# A nanobody against bacterial holo-[acyl-carrier-protein] synthase

The target is bacterial holo-[acyl-carrier-protein] synthase, which attaches the phosphopantetheine arm to acyl carrier protein.

Target sequence: MIIGIGTDLCNIDRITTILGKKESGRFIKRLFSCEEIEASSAFSMTKAAFFAKRFAAKEAFVKALGTGFRHSISFQDISISNDSLGAPKVNISGKAALLLEEKKPPRHTLSIHLSLSDDHPWALAFVVIEACPE

The binder is a 122-residue nanobody, numbered sequentially along its chain rather than by an antibody scheme.

Starting sequence: QVQLVESGGGLVQAGGSLRLSCAASGRTSSVNFFGWFRQAPGKERDIVAAIEARSGKIYYADSVKGRFTISRDNAKNTVYLQMNSLKPEDTAVYYCNANLYDYDTNKVRSSWGQGTQVTVSS

Predicted structure:
Amino acid sequence: MIIGIGTDLCNIDRITTILGKKESGRFIKRLFSCEEIEASSAFSMTKAAFFAKRFAAKEAFVKALGTGFRHSISFQDISISNDSLGAPKVNISGKAALLLEEKKPPRHTLSIHLSLSDDHPWALAFVVIEACPE
Amino acid sequence: QVQLVESGGGLVQAGGSLRLSCAASGRTSSVNFFGWFRQAPGKERDIVAAIEARSGKIYYADSVKGRFTISRDNAKNTVYLQMNSLKPEDTAVYYCNANLYDYDTNKVRSSWGQGTQVTVSS
């Protein structure tokens, strides 16, 4: 049973502009986990796309949750990483995890599906939250 | 694979205090959050408070901020909810929750206790 769907587009050129400002470090630390920031070092030539996809992923997730960022959900509550095969994984913590737990039906396991893509100037994220009976 | 047993509920007058305990056993190292939820008759189950298992970061529902305190004793695998300045609207069954998130598979599982009744008389 699908309990939520969210998608988001992020303009990579907007992120490029932000990264060029002298206050970019504060912006990046506000929006991304330490793990995401560390991972970005492997993408020095494509860093704007790296962050744009993860920004879109966080937006898509909160849309799928149905709350947006208005319920004290922080961008840092949602952290994107990759498995050994390069597939994106999502780590949900903080208020986002609590609201997800509230939305979860009894005796179900939730599966969070994430897909990322980019084709300049756009980064795209798509999130599906699926509940399966235990 | 995590079992939770609540205790400490009861009847109390408005303005009073109670302390709930939740004893956790099993594979508690896999827990993302421990939380307290509550459910009043005819209403949905709502978050009250939570504590991140690894970081210790704490979250409260707005309705209980300043009155309730969540804490954890890692050595005893026990989570507490100290409830002060209780109001009749706090009357509910209180459930201990363990949120288990496996980011390798992006799956969320939950464990719940059986609940403990808290009744606040006016």
């Amino acid at each position: 049973m699908i309990i939520g769907i969210g998608t988001d587009l992020c303009n990579i050129d907007r992120i490029t502009t932000i990264l060029g400002k002298k206050e970019s470090g504060r912006f990046i630390k506000r929006l991304f986990s330490c793990e995401e920031i560390e991972a970005s070092s492997a993408f020095s030539m494509t860093k704007a796309a790296f962050f744009a996809k993860r920004f879109a992923a966080k937006e898509a997730f909160v849309k799928a949750l149905g709350t947006g960022f208005r319920h004290s959900i922080s961008f840092q509550d949602i952290s994107i990483s990759n498995d050994s095969l390069g597939a994106p994984k999502v780590n949900i913590s903080g208020k986002a995890a609590l609201l997800l737990e509230e939305k979860k039906p009894p005796r179900h396991t939730l599966s969070i599906h994430l897909s990322l893509s980019d084709d300049h100037p756009w980064a795209l994220a798509f999130v599906v939250i699926e509940a399966c009976p235990e | 694979q995590v079992q939770l047993v609540e205790s400490g509920g009861g009847l109390v007058q408005a303005g009073g205090s109670l302390r709930l305990s939740c004893a956790a056993s099993g594979r508690t190292s896999s827990v993302n959050f421990f939380g307290w939820f509550r459910q009043a008759p005819g209403k949905e189950r709502d978050i009250v408070a939570a504590i991140e298992a690894r970081s210790g970061k704490i979250y409260y529902a707005d309705s209980v901020k300043g009155r309730f305190t969540i804490s954890r004793d890692n050595a005893k695998n026990t989570v507490y909810l100290q409830m002060n300045s209780l109001k009749p609207e706090d009357t509910a069954v209180y459930y201990c929750n363990a949120n288990l998130y496996d980011y390798d598979t992006n799956k969320v599982r939950s464990s719940w206790g059986q609940g403990t009744q808290v009744t606040v008389s006016s």

The site on the target comprises a strand from Lys89 to Ile92, a turn through Gly94, a helix bearing Ala97, Leu98, Glu101 and Glu102, and a strand around Leu110 to Ile112. All structures and binding outcomes here come from computation, and none has been measured. Each variant is compared with its parent, the best design up to that point.

## 1. Y101W

Making Y101W in CDR3 lowers predicted binding. The binder's Tyr101 packs on target Val90 and Asn91 and hydrogen-bonds to the Val90 backbone. Tryptophan loses that bond and extends to target Ile92 and Ile112, while binder Asn106 stops packing on Ile112. The larger ring may crowd its neighbor.

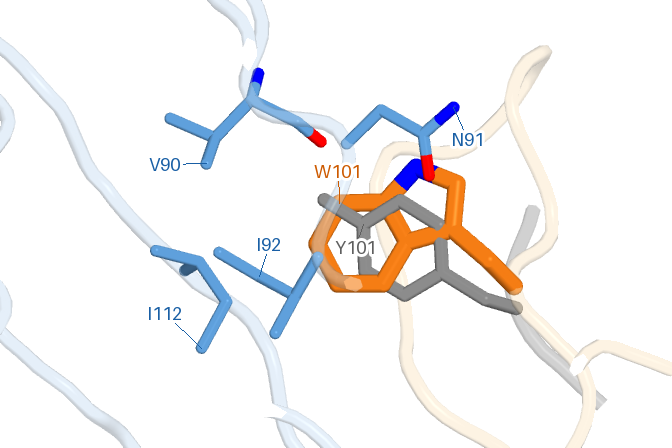
Y101W beside target Val90, Asn91, Ile92 and Ile112, with the old side chain gray, the new one orange and target residues blue. These views use one predicted model apiece and draw its polar contacts as dashes; the discussion ignores those that don't recur across predictions.

## 2. F33Y + Y101F

With F33Y + Y101F, predicted association is strongly disfavored relative to the parent. In the parent, Phe33 of CDR1 rests on target Ala97 and Leu98. The variant adds a hydroxyl there and removes the one at binder position 101. No reliable bound arrangement emerges, so contacts cannot explain the loss.

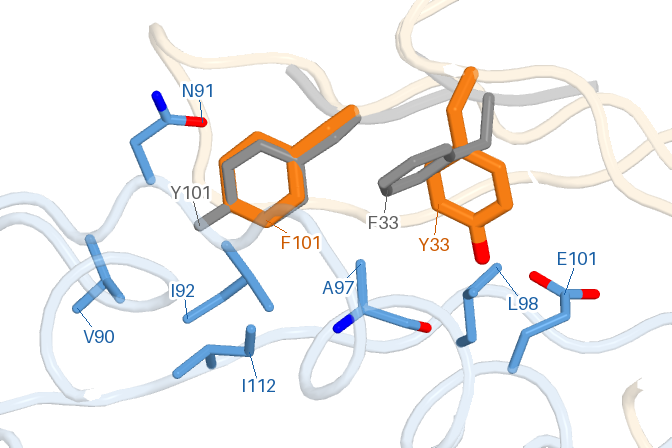
F33Y + Y101F with target Val90, Asn91, Ile92, Ala97 and Leu98.

## 3. Y103N

For Y103N in CDR3, predicted affinity stays about level, and the parent is retained. Tyrosine only grazes target Lys89, and asparagine grazes Lys89 and Asn91, so the ring seems to contribute little. Binder Asn106 loses a hydrogen bond to the target's Ile112 backbone at no evident cost.

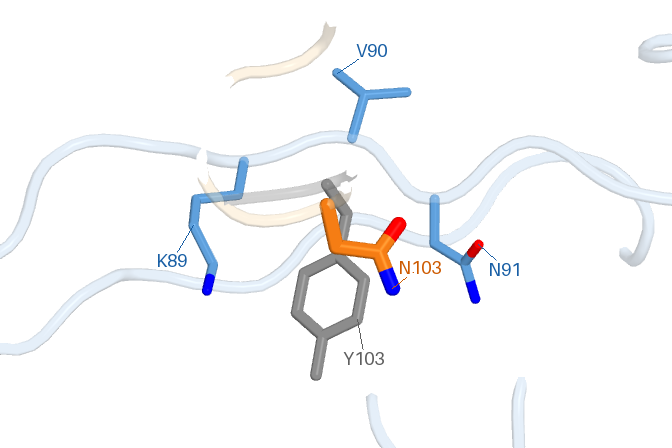
Y103N near target Lys89, Val90 and Asn91.

## 4. F33I + Y101L

Modelled binding by F33I + Y101L trails the parent's. The binder's Ile33 keeps target Leu98 but loses Ala97, and its Leu101 keeps target Asn91 but neither packs on nor bonds to Val90. Either loss could be responsible.

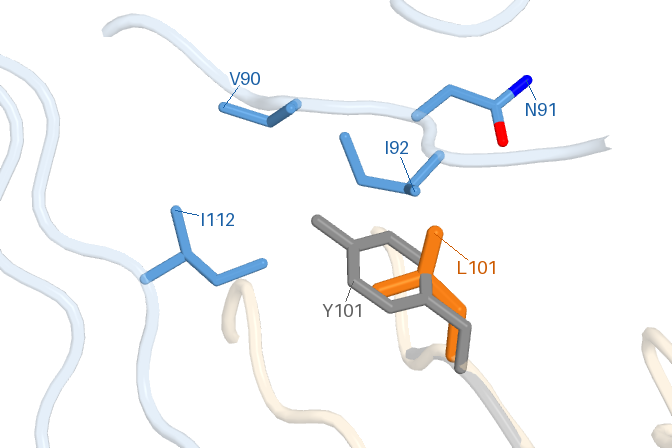
The Y101L replacement beside target Val90, Asn91, Ile92 and Ile112.

## 5. Y103N + N106Q

After Y103N + N106Q, computed binding moves upward, and this variant becomes the parent. Binder Asn103 now packs on target Asn91. Gln106, also in CDR3, retains the Lys89 contact, the bond to the Val90 backbone and the main-chain pairing with Ile112, while shifting its packing from Ile112 to Val90. Since Y103N alone is neutral, the gain probably comes from the longer amide, alone or together with Asn103.

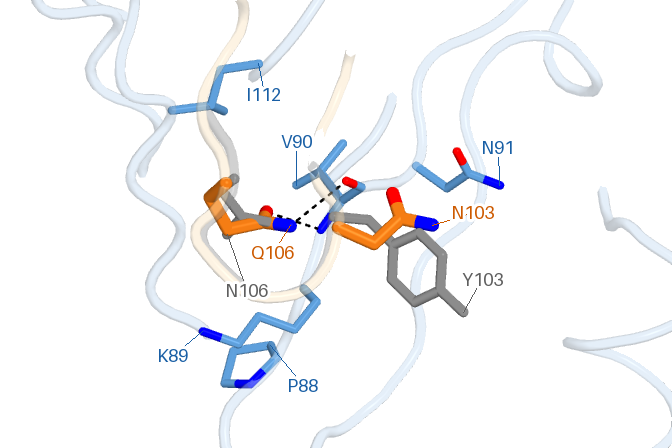
Y103N + N106Q with target Lys89, Val90, Asn91 and Ile112.

## 6. D104E

D104E leaves predicted binding essentially unchanged and is not carried forward. Either acid at this CDR3 position only brushes target Lys89, and the extra length yields no salt bridge. Binder Val108 gains contact with target Leu100, without apparent benefit.

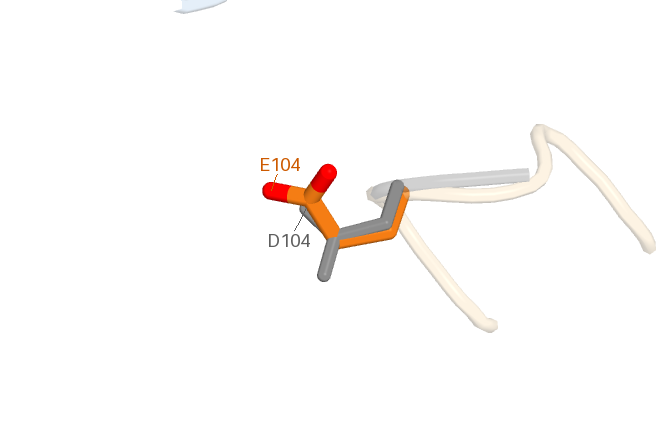
D104E, with no target residue near enough to be drawn.

## 7. Y101I

If you make Y101I, predicted binding goes up, giving a new parent. In the outgoing parent, binder Tyr101 touches target Val90, Asn91, Ile92 and Ile112 and bonds to the Val90 backbone. Isoleucine keeps only Ile92. Fewer contacts do not explain a gain, though a compact branched side chain may sit more easily between the loop and the target.

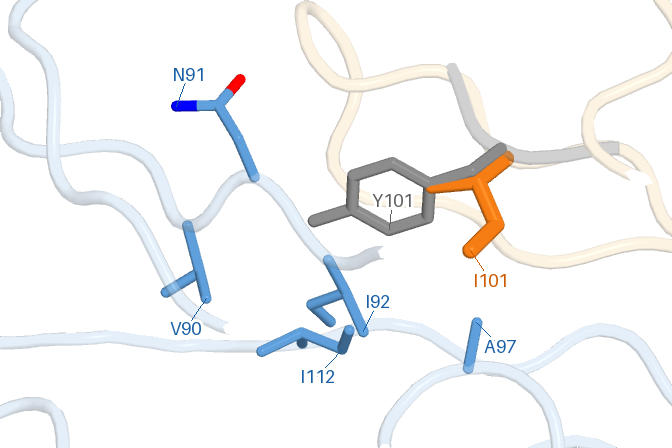
Y101I among target Val90, Asn91, Ile92, Ala97 and Ile112.

## 8. Y59S + R109K

For Y59S + R109K, the model disfavors association, so the parent stands. Tyr59 in CDR2 lies against target Lys95 and Leu98, which serine hardly reaches. CDR3's Lys109 packs on target Thr109 as arginine does. In the framework, Phe37 loses target Glu101, and Ile47 loses its backbone bond to Glu102. The missing ring is the likelier cause, but it is not tested alone.

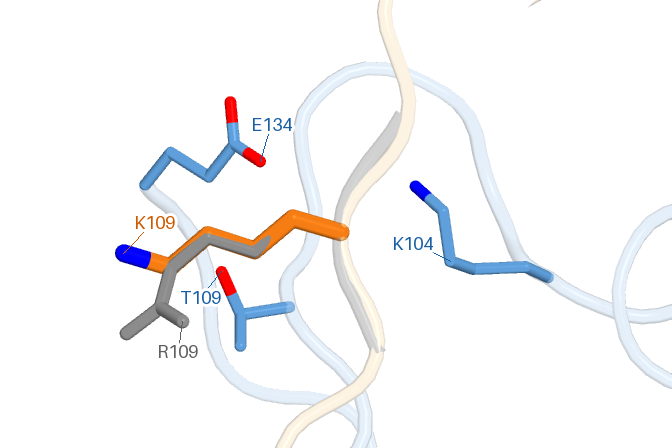
The R109K replacement near target Lys104, Thr109 and Glu134.

## 9. F33Y + N99L

With F33Y + N99L, predicted affinity rises, and both replacements pass into the parent. Binder Tyr33 keeps target Leu98, gives up Ala97 and Glu101, and bonds to the Gly94 backbone in place of binder Glu52. In CDR3, Leu99 trades asparagine's hydrogen bond to target Glu101 for packing on Ala97 and Glu101. Binder Ile47 also gains Leu98. Nonpolar cover plausibly suits this helix face, although the credit cannot be divided.

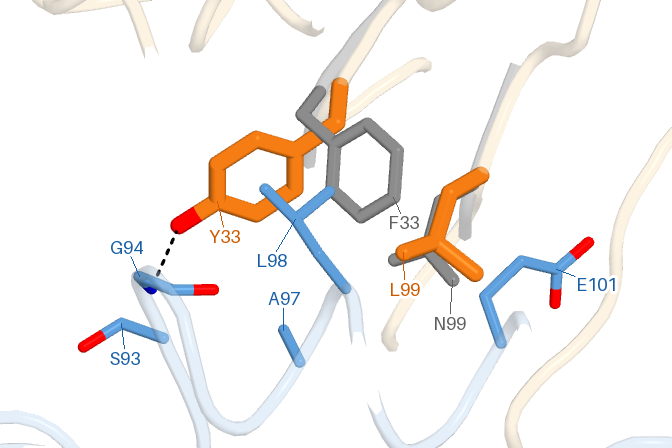
F33Y + N99L against target Gly94, Ala97, Leu98 and Glu101.

## 10. A50N + N97R

Computed binding by A50N + N97R falls far behind the parent's. Asn50 in CDR2 touches target Leu98 as alanine does, and Arg97 in CDR3 turns a hydrogen bond with target Glu101 into a salt bridge. However, binder Tyr33 loses Leu98, and Phe37 loses Glu101 and Glu102. The larger side chains may push these rings off the helix, outweighing the charge pair.

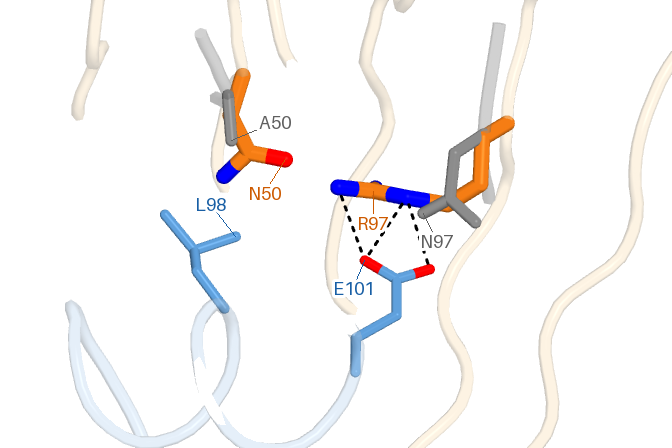
A50N + N97R beside target Leu98 and Glu101.

## 11. Y33T

Per the model, Y33T moves binding downward. Threonine scarcely meets target Leu98 and loses the bond to Gly94, which reverts to binder Glu52. The framework also loosens at target Glu102, losing Phe37's packing and Ile47's backbone bond. Tyrosine's reach seems to help seat the binder along the helix.

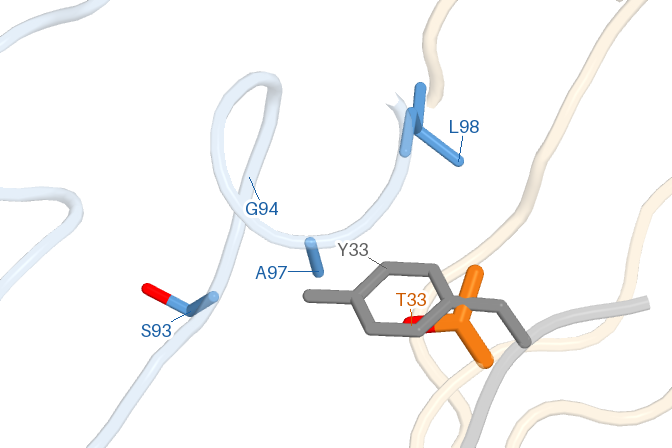
Y33T near target Gly94, Ala97 and Leu98.

## 12. N103S + V108D

N103S + V108D greatly weakens predicted binding. Binder Ser103 loses the hydrogen bond and packing with target Asn91. Val108 in CDR3 packs on target Leu110 and pairs with its main chain. Aspartate still bonds to that backbone and forms a salt bridge with target Lys104, but loses the packing and approaches the like-charged Glu101. Binder residues 106, 107 and 109 also lose contacts along the strand, suggesting that the charge disrupts the pairing, though Ser103 may contribute.

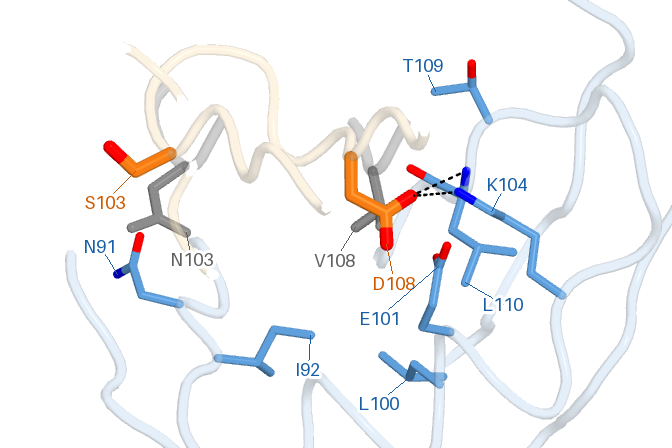
N103S + V108D with target Asn91, Glu101, Lys104 and Leu110.

## 13. Y33Q + I101A

Making Y33Q + I101A sends predicted binding sharply down. Binder Gln33 keeps target Leu98 but not the Gly94 bond, and the framework again loses contacts with Glu102. Binder Ile101 now only skims target Ile92 and Ala97, and alanine makes no lasting contact. Isoleucine may fill useful space, but its share of the loss is unresolved.

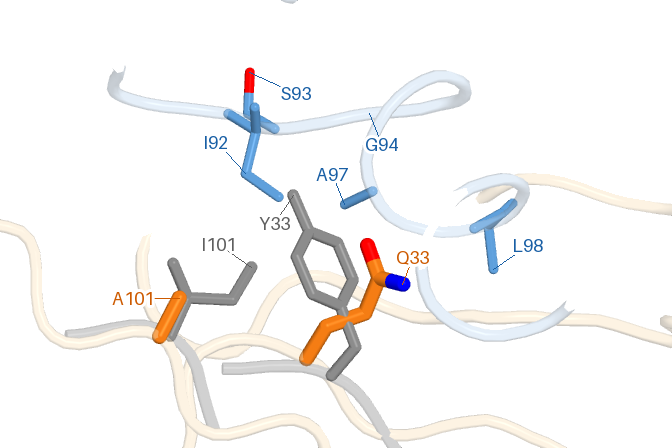
Y33Q + I101A near target Ile92, Gly94, Ala97 and Leu98.

## 14. Y33L

With Y33L, predicted association is less favorable than for the parent. Leucine packs on target Leu98 but cannot bond to Gly94. As with threonine, binder Glu52 takes over that bond while Phe37 and Ile47 lose contacts with target Glu102. Hydrophobic contact alone apparently does not replace the tyrosine.

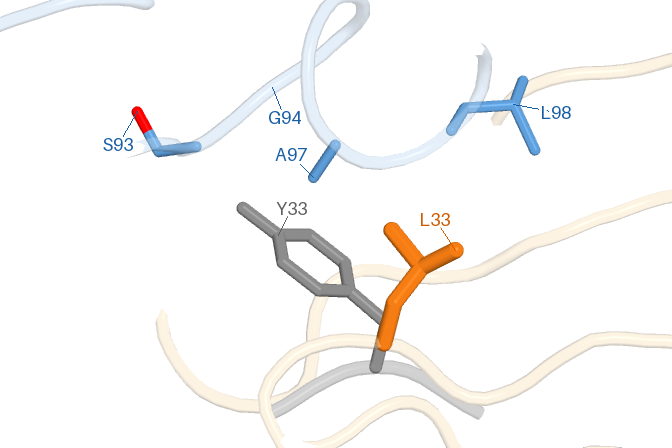
Y33L beside target Gly94, Ala97 and Leu98.

## 15. L99Y

For L99Y, modelled affinity falls steeply. Tyrosine preserves the packing on target Ala97 and Glu101 and adds a bond to the Ala97 backbone, while binder Asn97 stops packing on Glu101. These changes hardly account for so large a drop; the ring may be too big for the space.

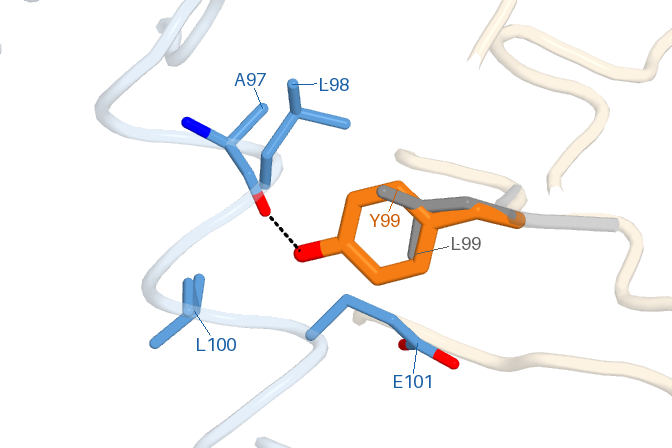
L99Y against target Ala97, Leu98, Leu100 and Glu101.

## 16. A50V + V108F

Predicted binding by A50V + V108F lags far behind the parent's. Binder Val50 still touches target Leu98. Phe108 keeps the packing and main-chain bond with target Leu110 and adds Ala97, Leu100 and Glu101. The contacts do not explain the loss, though overfilling at either position is plausible.

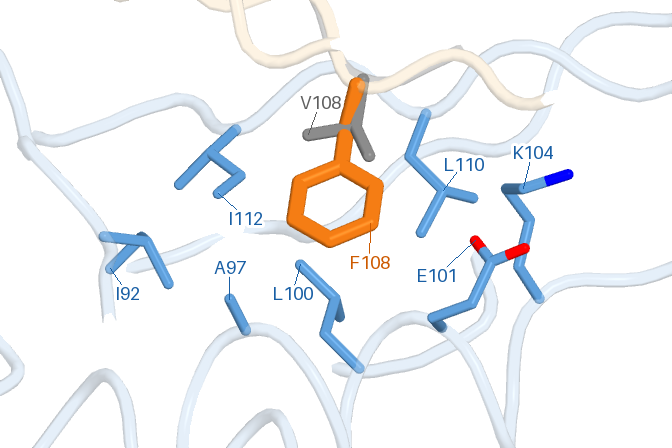
The V108F replacement among target Ala97, Leu100, Glu101 and Leu110.

## 17. N97Q + D104Y

After N97Q + D104Y, computed binding drops substantially. Binder Gln97 bonds to and packs on target Glu101 as asparagine does, and Tyr104, like aspartate, merely grazes target Lys89. Binder Phe37 loses Glu102, as it does in the Arg97 variant. This hints that extra length at position 97 disturbs the framework, but an effect of Tyr104 cannot be excluded.

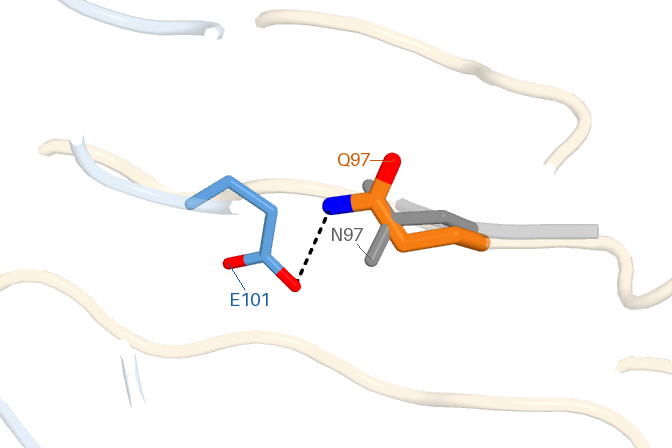
The N97Q replacement beside target Glu101.

## 18. Y33L + N103R

Y33L + N103R weakens predicted binding. Binder Arg103 keeps the bond and packing with target Asn91 and adds a salt bridge to target Glu35. Leu33 again loses the Gly94 bond, and the framework loosens at Glu102. The result resembles Y33L alone, so the salt bridge offers no clear rescue.

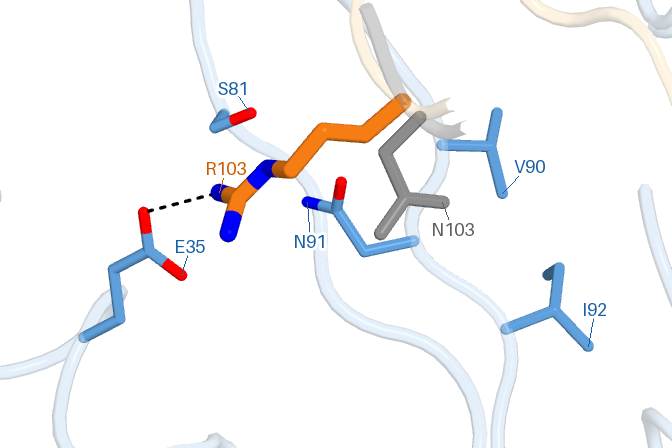
The N103R replacement with target Glu35, Val90, Asn91 and Ile92.

## The best design

The best design is variant 9, which carries F33Y + N99L + Y101I + Y103N + N106Q. Its predicted binding is far stronger than that of the starting design, and its interface is modelled with confidence.

Final sequence: QVQLVESGGGLVQAGGSLRLSCAASGRTSSVNYFGWFRQAPGKERDIVAAIEARSGKIYYADSVKGRFTISRDNAKNTVYLQMNSLKPEDTAVYYCNALLIDNDTQKVRSSWGQGTQVTVSS

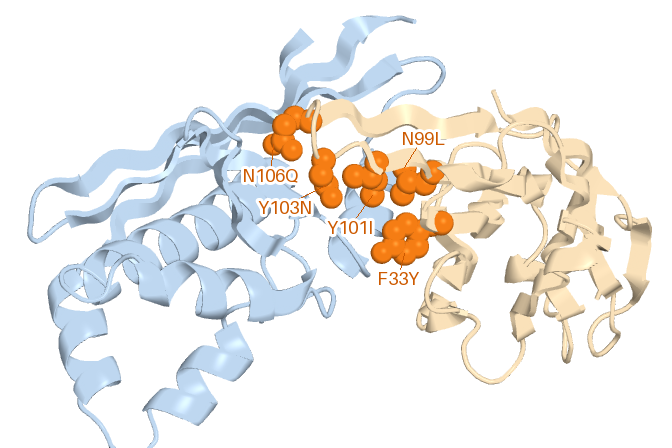
The final complex, with the target pale blue, the binder pale orange and side chains that differ from the start as orange spheres.

## What this target wants

On the target's helix, the predictions favor tyrosine at binder position 33, covering Leu98 and bonding to the Gly94 backbone, and leucine at 99, lying on Ala97 and Glu101. The binder's Phe37, Ile47, Ala50 and Tyr59 complete this surface, while Asn97 and Ser110 hydrogen-bond to target Glu101.

Along the strands, they favor keeping the main chains of binder residues 106 and 108 paired with target Ile112 and Leu110. The preferred binder side chains are glutamine at 106, a small hydrophobe such as valine at 108 and a compact isoleucine at 101, with asparagine at 103 meeting target Asn91. Position 104 accepts either acid.

The predictions disfavor threonine or leucine at binder position 33, tyrosine at 99 and tryptophan at 101. Paired replacements also caution, less conclusively, against enlarging 50 or 97, shrinking 59 or cutting 101 to alanine, and putting an acid or a ring at 108. No variant that adds a salt bridge improves predicted binding, so close fit and intact backbone pairing appear to be the better guides.